The starting design is an antibody Fv set against ferrous iron transport protein A from Clostridium.

Target: MGGIPLTFLNIGEKGIVEIIEGSDTITKRLYEMGINKGSNIEIVKNDFGPLIVSLTGSRIAISKGLAQKILINKR

Starting design: VH: QVQLVQSGAEVRKPGASVTVSCKTSGYTFTGYNIVWVRQAPGQGLEWMGVIEPDNGKTYFAQKFKGRVTLTRDTSTSTVFMELSSLRSDDTAIYYCARVKKIPLPLMDYEAIAFWGQGTLVTVSS VL: DIVMTQSPLSLPVTPGEAASISCRSSQSLLTPLGDNFLDWYLQKPGQSPQLLIYLASRRHTGVPHRFSGSGSGTEFTLKISRVEAEDVGVYYCMQSLLKYTFGQGTKVEIK

Predicted complex (target, then binder):
Amino acid sequence: MGGIPLTFLNIGEKGIVEIIEGSDTITKRLYEMGINKGSNIEIVKNDFGPLIVSLTGSRIAISKGLAQKILINKR
Amino acid sequence: QVQLVQSGAEVRKPGASVTVSCKTSGYTFTGYNIVWVRQAPGQGLEWMGVIEPDNGKTYFAQKFKGRVTLTRDTSTSTVFMELSSLRSDDTAIYYCARVKKIPLPLMDYEAIAFWGQGTLVTVSS
Amino acid sequence: DIVMTQSPLSLPVTPGEAASISCRSSQSLLTPLGDNFLDWYLQKPGQSPQLLIYLASRRHTGVPHRFSGSGSGTEFTLKISRVEAEDVGVYYCMQSLLKYTFGQGTKVEIK
């Protein structure tokens, strides 16, 4: 019930990270990039290839397989 | 070895449609995206679109939305590009190409590494 | 859209000389993990394009070491340390961060 996969957002849509359902290694790597519970994420690209998101002006490329494990509350 | 073999040259009149085929071999067809790029005579390379062969999803440069259709046939490992409402400035060599994947920590990078031989489409009245 | 601008557009060289081609993007191609989403292609006369460099600086399989890529963010360079006759053709940079955009091309030819 807590959020939807990040991959469900379209270009320009925004969300707040609720939970990350990945391994400790993946979760730690995402945290180092600024992606954790409470992070504000905007979709910049969600077409072919990786998902591109924006956090605080930086653009991060994430595989769709990993992004589907990032659950967000759509704003 | 990866191969992309395109159909032969085509001549069309303005207003018609053309379809270029791209038959692939030497790899698992559904595992890699196919990119379409064209090149008008004496001009540079222009990206047209991408098809994901596993699910059939397509993505286009804004310039070509509404006129280009990409489809695939998984049973023959073939991709098709159809361009409609042809104009004389659509005269170009059309290329299909396959990406290669390079692992990075959060994703696989895709570089356009394997190119078909090109198909000349001439649009003239 | 991200605009890619190459210079020079025409580059006559003598075999054995070094050559340098610049590529500028209208937006940064650098990710926080340090990767630049910029590739280089060569199209020899009468041939399909071929990948030379990906991720700004990594040589594609079989590409001679005289080709090197450098740069970051919005400015990138392809260098050929000693141009050979087989290196003639048109060189393109391409950004892959937001879909695909090619530069205008740089024609390298023997003078």
């Amino acid at each position: 019930m807590g959020g939807i996969p990040l991959t469900f957002l379209n270009i320009g849509e925004k969300g707040i990270v609720e939970i990350i359902e990945g391994s400790d290694t993946i979760t730690k790597r995402l945290y180092e990039m600024g992606i954790n519970k409470g992070s504000n994420i905007e979709i910049v690209k969600n077409d072919f290839g990786p998902l591109i998101v924006s956090l605080t002006g930086s653009r991060i490329a994430i595989s769709k397989g990993l992004a589907q494990k990032i659950l967000i509350n759509k704003r | 070895q990866v191969q992309l073999v395109q159909s032969g040259a085509e001549v069309r009149k303005p207003g018609a449609s053309v379809t270029v085929s791209c038959k692939t071999s030497g790899y698992t067809f559904t595992g890699y995206n196919i990119v379409w790029v064209r090149q008008a005579p004496g001009q540079g390379l222009e990206w047209m679109g991408v098809i994901e062969p596993d699910n059939g999803k397509t993505y286009f440069a804004q310039k070509f939305k509404g006129r280009v259709t990409l489809t695939r046939d998984t049973s023959t490992s073939t991709v098709f590009m159809e361009l409609s409402s042809l104009r004389s400035d659509d005269t170009a060599i059309y290329y299909c190409a396959r990406v290669k994947k390079i692992p990075l920590p959060l994703m696989d990078y895709e570089a356009i590494a394997f190119w078909g031989q090109g198909t000349l489409v001439t649009v003239s009245s | 859209d991200i605009v890619m601008t190459q210079s020079p557009l025409s580059l006559p060289v003598t075999p054995g000389e070094a050559a340098s081609i610049s590529c500028r993007s209208s937006q940064s191609l650098l990710t926080p993990l340090g990767d630049n989403f910029l590739d280089w292609y060569l199209q020899k006369p009468g041939q399909s394009p071929q990948l030379l460099i990906y991720l700004a600086s990594r040589r594609h399989t079989g590409v001679p070491h005289r080709f090197s890529g450098s740069g970051s963010g919005t400015e990138f360079t392809l260098k050929i340390s000693r141009v050979e006759a087989e290196d003639v053709g048109v060189y393109y940079c391409m950004q892959s961060l937001l879909k695909y955009t090619f530069g205008q091309g740089t024609k390298v030819e023997i003078k």

Numbering runs sequentially along each chain, not by an antibody scheme. All structures and binding changes here are computed, and none has been checked by measurement.

Heavy-chain W47, V50 and Y59 and light-chain K99 and Y100 gather around F48, in a target loop. CDR-H3 reaches the target's helical R29 and L66 and its A61–S63 stretch, while CDR-L1 lies against target M33 and the R59–A61 strand. Each trial is compared with the baseline, the best design so far.

Q: Heavy-chain Y59, in CDR-H2, rests against target D47 and F48. What does Y59→P do?

A: The calculation disfavors it. Proline touches both residues, but probably covers F48 less well than an aromatic ring and may strain the backbone.

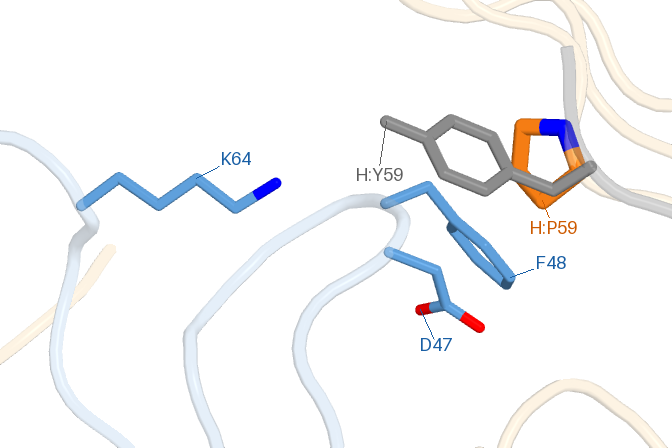
Heavy-chain Y59→P near target D47 and F48, with the old side chain gray, the new one orange and target residues blue. These views use one predicted model apiece and draw its polar contacts as dashes; the discussion ignores those that don't recur across predictions.

Q: Light-chain L97, in CDR-L3, lies against target I52. How does L97→I fare?

A: It is expected to hurt. Isoleucine meets target R59 instead, and heavy-chain L106 loses target L30. Branching nearer the backbone may fit this spot less well.

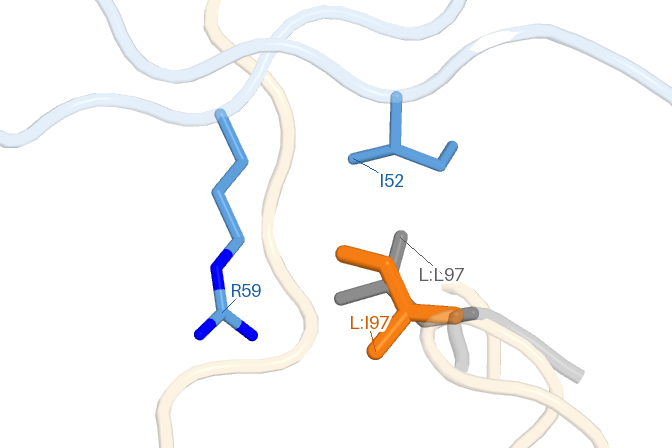
Light-chain L97→I near target I52 and R59.

Q: Heavy-chain L106 touches target R29, L30 and L66, with a backbone hydrogen bond to S63. Light-chain L33 touches target M33. What follows from heavy-chain L106→F + light-chain L33→N?

A: The pair is computed to be unfavorable. F106 keeps the backbone bond and trades L30 for M33, N33 has no steady contact, and heavy-chain P105 gains a backbone hydrogen bond to target R29. Altered nonpolar packing may be the cost, but neither substitution can be singled out.

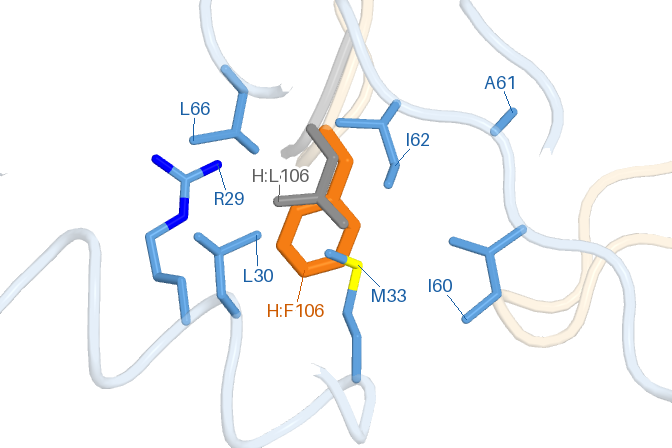
Heavy-chain L106→F near target R29, L30, M33 and L66.

Q: Heavy-chain V50, in CDR-H2, sits against target F48. What about V50→A?

A: This design is far less likely to bind, by the model, which cannot place it reliably. Losing two methyl groups plausibly leaves a gap beside F48.

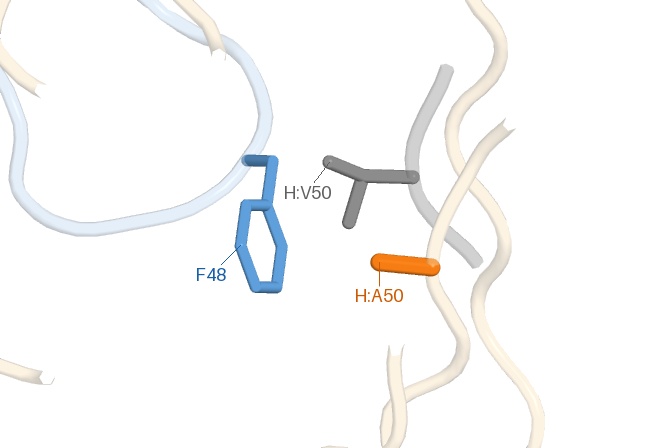
Heavy-chain V50→A near target F48.

Q: Light-chain T31, in CDR-L1, only grazes target R59. What does T31→V bring?

A: The calculation strongly favors it, and it enters the baseline. Valine settles against target I60 and A61, and heavy-chain P105 gains a backbone hydrogen bond to target R29. Replacing a hydroxyl with a methyl likely suits this nonpolar stretch of strand.

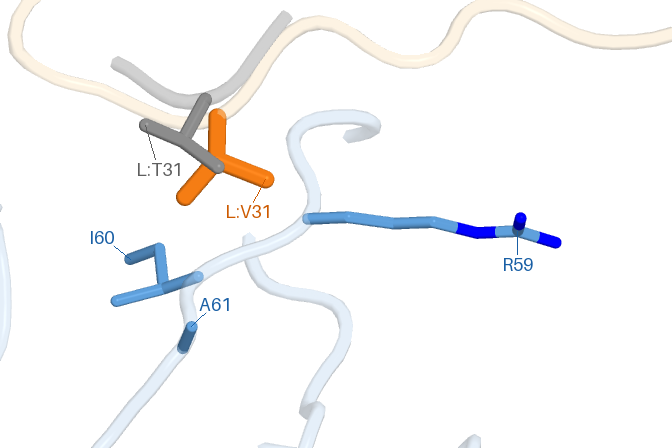
Light-chain T31→V near target R59, I60 and A61.

Q: Heavy-chain Y59 covers target D47 and F48, while light-chain L30 just brushes target R59. How does heavy-chain Y59→G + light-chain L30→I do?

A: It is expected to hurt. G59 hardly reaches F48, I30 stays marginal, and light-chain P32 loses target M33. The missing ring is a plausible cause, though this trial does not isolate it.

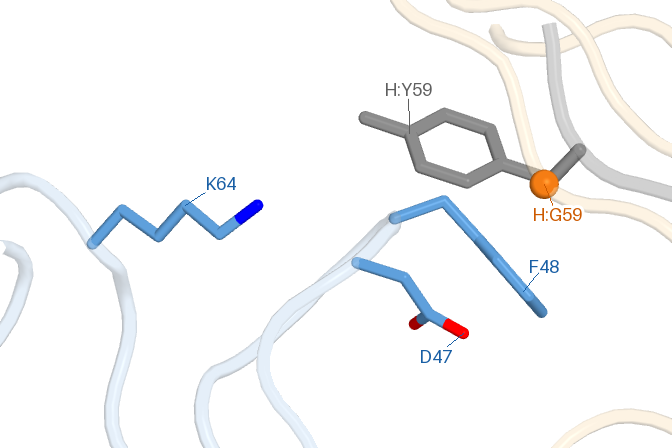
Heavy-chain Y59→G near target D47 and F48.

Q: Light-chain Q27 hydrogen-bonds to target R59, and heavy-chain Y59 lies on target D47 and F48. What comes of heavy-chain Y59→Q + light-chain Q27→W?

A: The pair is computed to be highly unfavorable, and no dependable binding arrangement emerges. Removing either the tyrosine ring or the glutamine's hydrogen bond could be responsible.

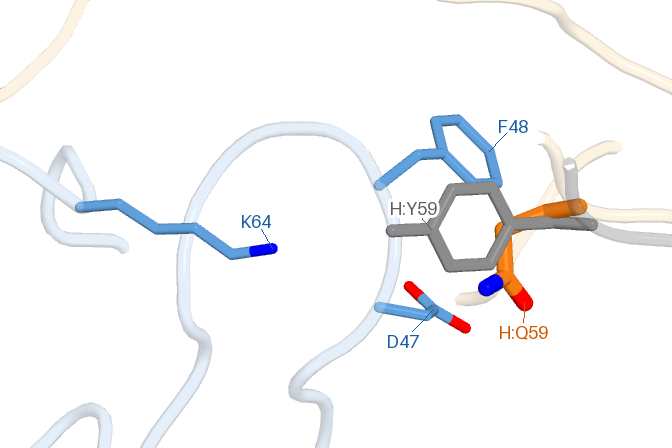
Heavy-chain Y59→Q near target D47 and F48.

Q: Heavy-chain L106, in CDR-H3, now nestles among target R29, L30, M33, I62 and L66. What does L106→R do?

A: The calculation strongly disfavors it. Arginine keeps the backbone bond to target S63 but packs only against M33. Heavy-chain P105 loses its bond to R29, and light-chain P32 loses M33. A charge seems poorly suited to this largely hydrophobic patch.

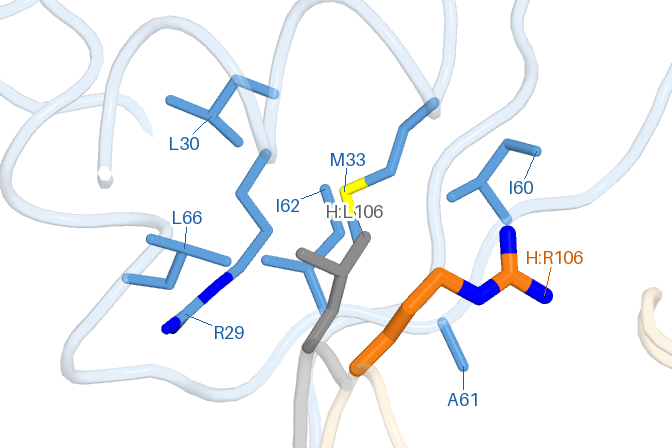
Heavy-chain L106→R near target R29, L30, M33, I62 and L66.

Q: Heavy-chain M107 lies across target P50, A61, I62 and S63, and light-chain L33 touches target M33. How does heavy-chain M107→F + light-chain L33→N fare?

A: The design is more likely to bind, by the model, and both substitutions carry forward. F107 keeps the same partners, while N33 touches M33 and I60 and hydrogen-bonds to the A61 backbone. Light-chain S28 gains a backbone bond to target R59, though heavy-chain P105 and light-chain P32 and F37 lose contacts.

A rigid ring and an amide bonded to the strand could each contribute. N33 had no steady contact alongside heavy-chain F106, so its role appears to depend on context.

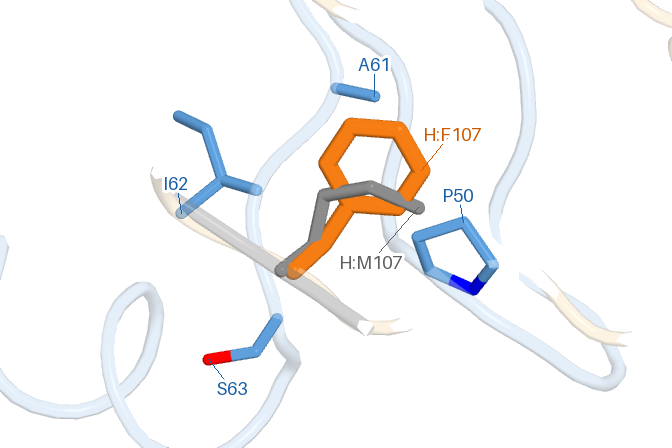
Heavy-chain M107→F near target P50, A61, I62 and S63.

Q: Heavy-chain N33, in CDR-H1, skims target F48 and G49, while heavy-chain L106 contacts target R29, L30, M33 and L66. What about N33→D + L106→E?

A: Together they are expected to hurt badly. D33 remains peripheral, and E106 keeps only M33 and the backbone bond to S63. Light-chain V31 and N33 lose packing, while light-chain P32 and L97 gain some. The resemblance to the arginine trial suggests that position 106 dislikes either charge, although D33 may contribute.

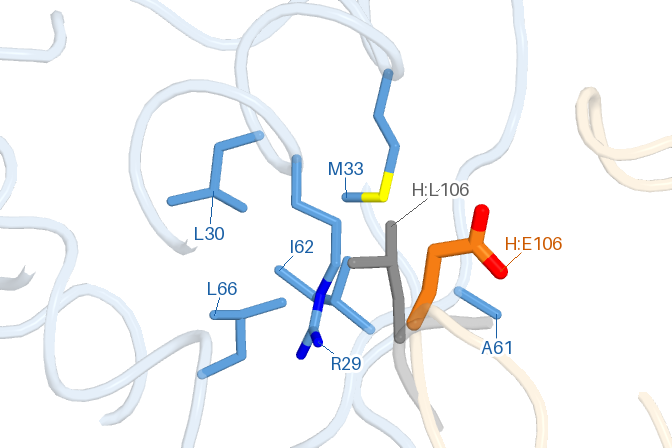
Heavy-chain L106→E near target R29, L30, M33 and L66.

Q: Heavy-chain F107 spans target P50, A61, I62 and S63. What follows from F107→G?

A: The calculation heavily disfavors it and finds no convincing placement. Glycine presumably empties a central part of the interface and loosens CDR-H3.

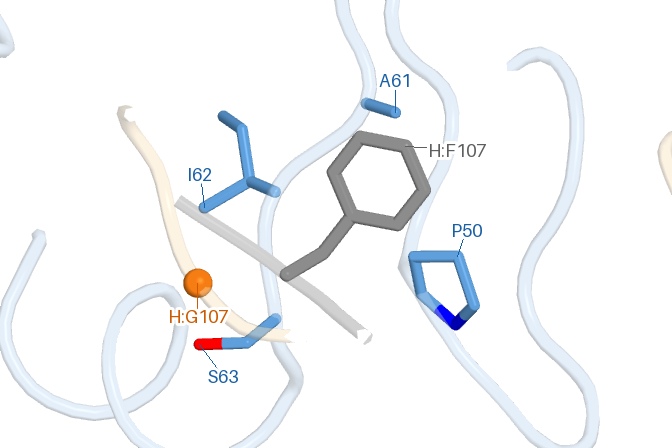
Heavy-chain F107→G near target P50, A61, I62 and S63.

Q: Heavy-chain P105, in CDR-H3, has only a glancing contact with target R29. How does P105→D do?

A: Binding becomes much less likely, by the model. Aspartate still only grazes R29, despite their opposite charges. Light-chain N33 loses packing on target M33 and I60, while heavy-chain L106 gains target I62 and light-chain L97 gains target I52. These shifts hardly explain the result; proline may help shape the loop.

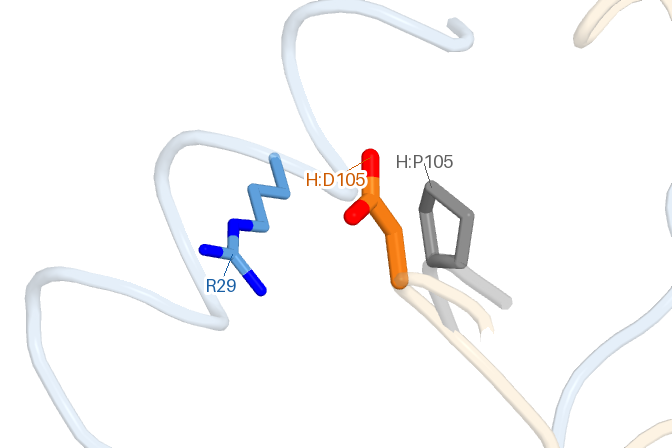
Heavy-chain P105→D near target R29.

Q: Light-chain L97 now only brushes target K45, I52 and R59. What does L97→G do?

A: It is computed to be very unfavorable. Glycine still skims K45 and I52, but heavy-chain L106 and light-chain V31 and N33 each lose a contact. Taken with the isoleucine trial, this suggests that leucine's shape supports the neighboring loops.

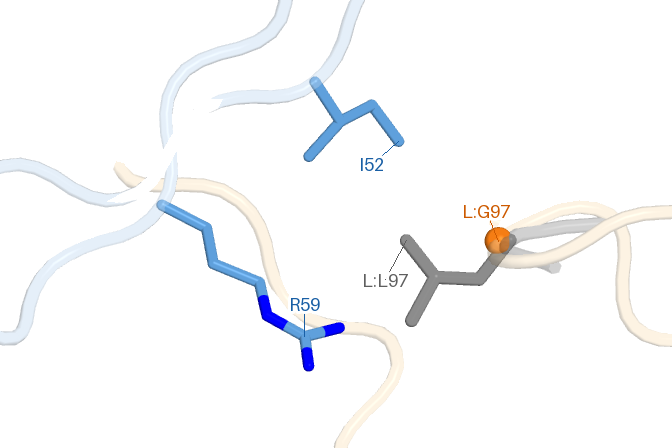
Light-chain L97→G near target I52 and R59.

Q: Heavy-chain Y59 still rests on target D47 and F48. What comes of Y59→S?

A: It is expected to hurt considerably. Serine hydrogen-bonds to D47 and touches F48. Light-chain S28, V31 and N33 lose contacts, while light-chain P32 and L98 gain them. The new bond apparently cannot replace the ring's broad surface.

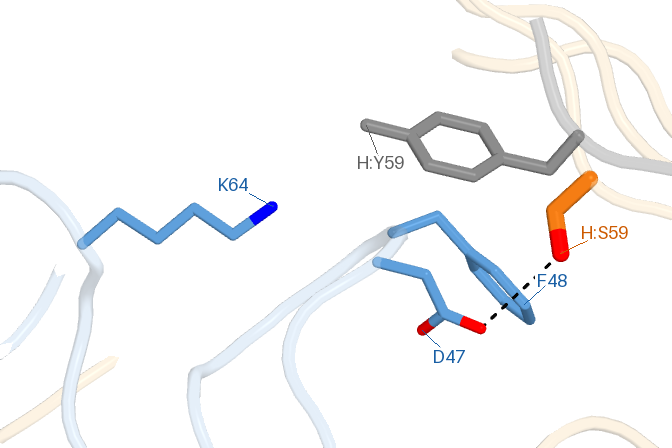
Heavy-chain Y59→S near target D47 and F48.

Q: Light-chain P32, in CDR-L1, leans on target R59. How does P32→K fare?

A: The substitution is computed to be favorable and joins the baseline. Lysine lies along target M33, S58 and I60, hydrogen-bonds to the M33 backbone, and makes a backbone-to-backbone bond with R59. CDR-L3 gains contacts with target K45, D47 and I52, while light-chain S28, V31 and N33 each lose one. The benefit may come from lysine's reach and its backbone NH, which proline lacks.

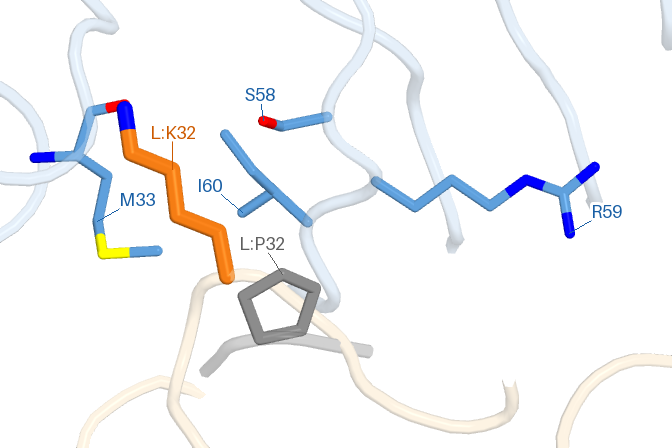
Light-chain P32→K near target M33, S58, R59 and I60.

Q: Heavy-chain Y59 meets target D47 and F48, and heavy-chain F107 meets target P50 and A61–S63. What about Y59→R + F107→T?

A: The pair is strongly disfavored by the calculation. Both new residues keep the old partners, and light-chain K99 loses target D47 amid gains elsewhere, so the contacts explain little. Losing either aromatic ring might loosen the fit.

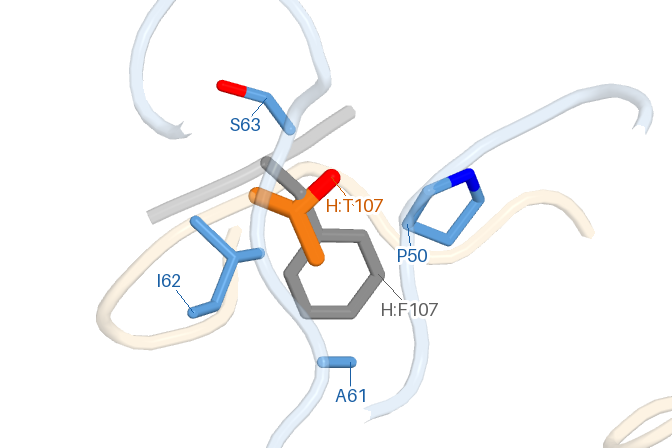
Heavy-chain F107→T near target P50, A61, I62 and S63.

The best design overall carries heavy-chain M107→F and light-chain T31→V + P32→K + L33→N. It is far more likely to bind than the starting design, by the model, and its interface is predicted with confidence.

Final design: VH: QVQLVQSGAEVRKPGASVTVSCKTSGYTFTGYNIVWVRQAPGQGLEWMGVIEPDNGKTYFAQKFKGRVTLTRDTSTSTVFMELSSLRSDDTAIYYCARVKKIPLPLFDYEAIAFWGQGTLVTVSS VL: DIVMTQSPLSLPVTPGEAASISCRSSQSLLVKNGDNFLDWYLQKPGQSPQLLIYLASRRHTGVPHRFSGSGSGTEFTLKISRVEAEDVGVYYCMQSLLKYTFGQGTKVEIK

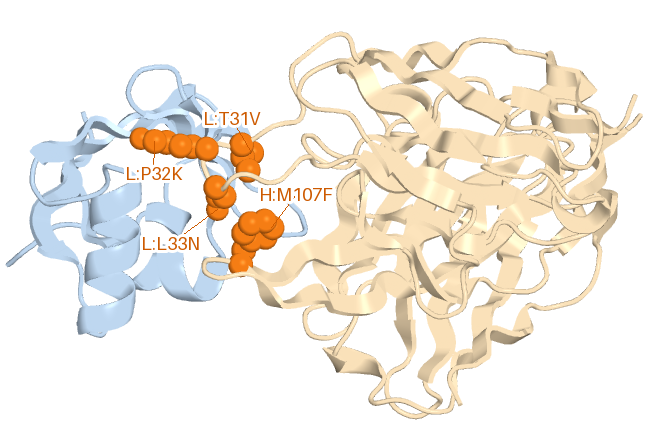
The whole final complex, with the target pale blue, the binder pale orange and side chains that differ from the start as orange spheres.

Against this target, the predictions favor enclosing F48 with aromatic and nonpolar side chains, including heavy-chain V50 and Y59. They favor leucine at heavy-chain 106, facing the target's helices, and a bulky hydrophobe such as phenylalanine at 107, over target P50 and A61–S63. Along the target's R59–A61 strand, they favor a small nonpolar residue at light-chain 31, with lysine at 32 and, in this context, asparagine at 33 bonding to the target backbone.

They argue against charge at heavy-chain 106, smaller side chains at heavy-chain 50 or 107, and giving up the ring at heavy-chain 59. They also favor keeping heavy-chain P105 and light-chain L97, however light their own contacts appear.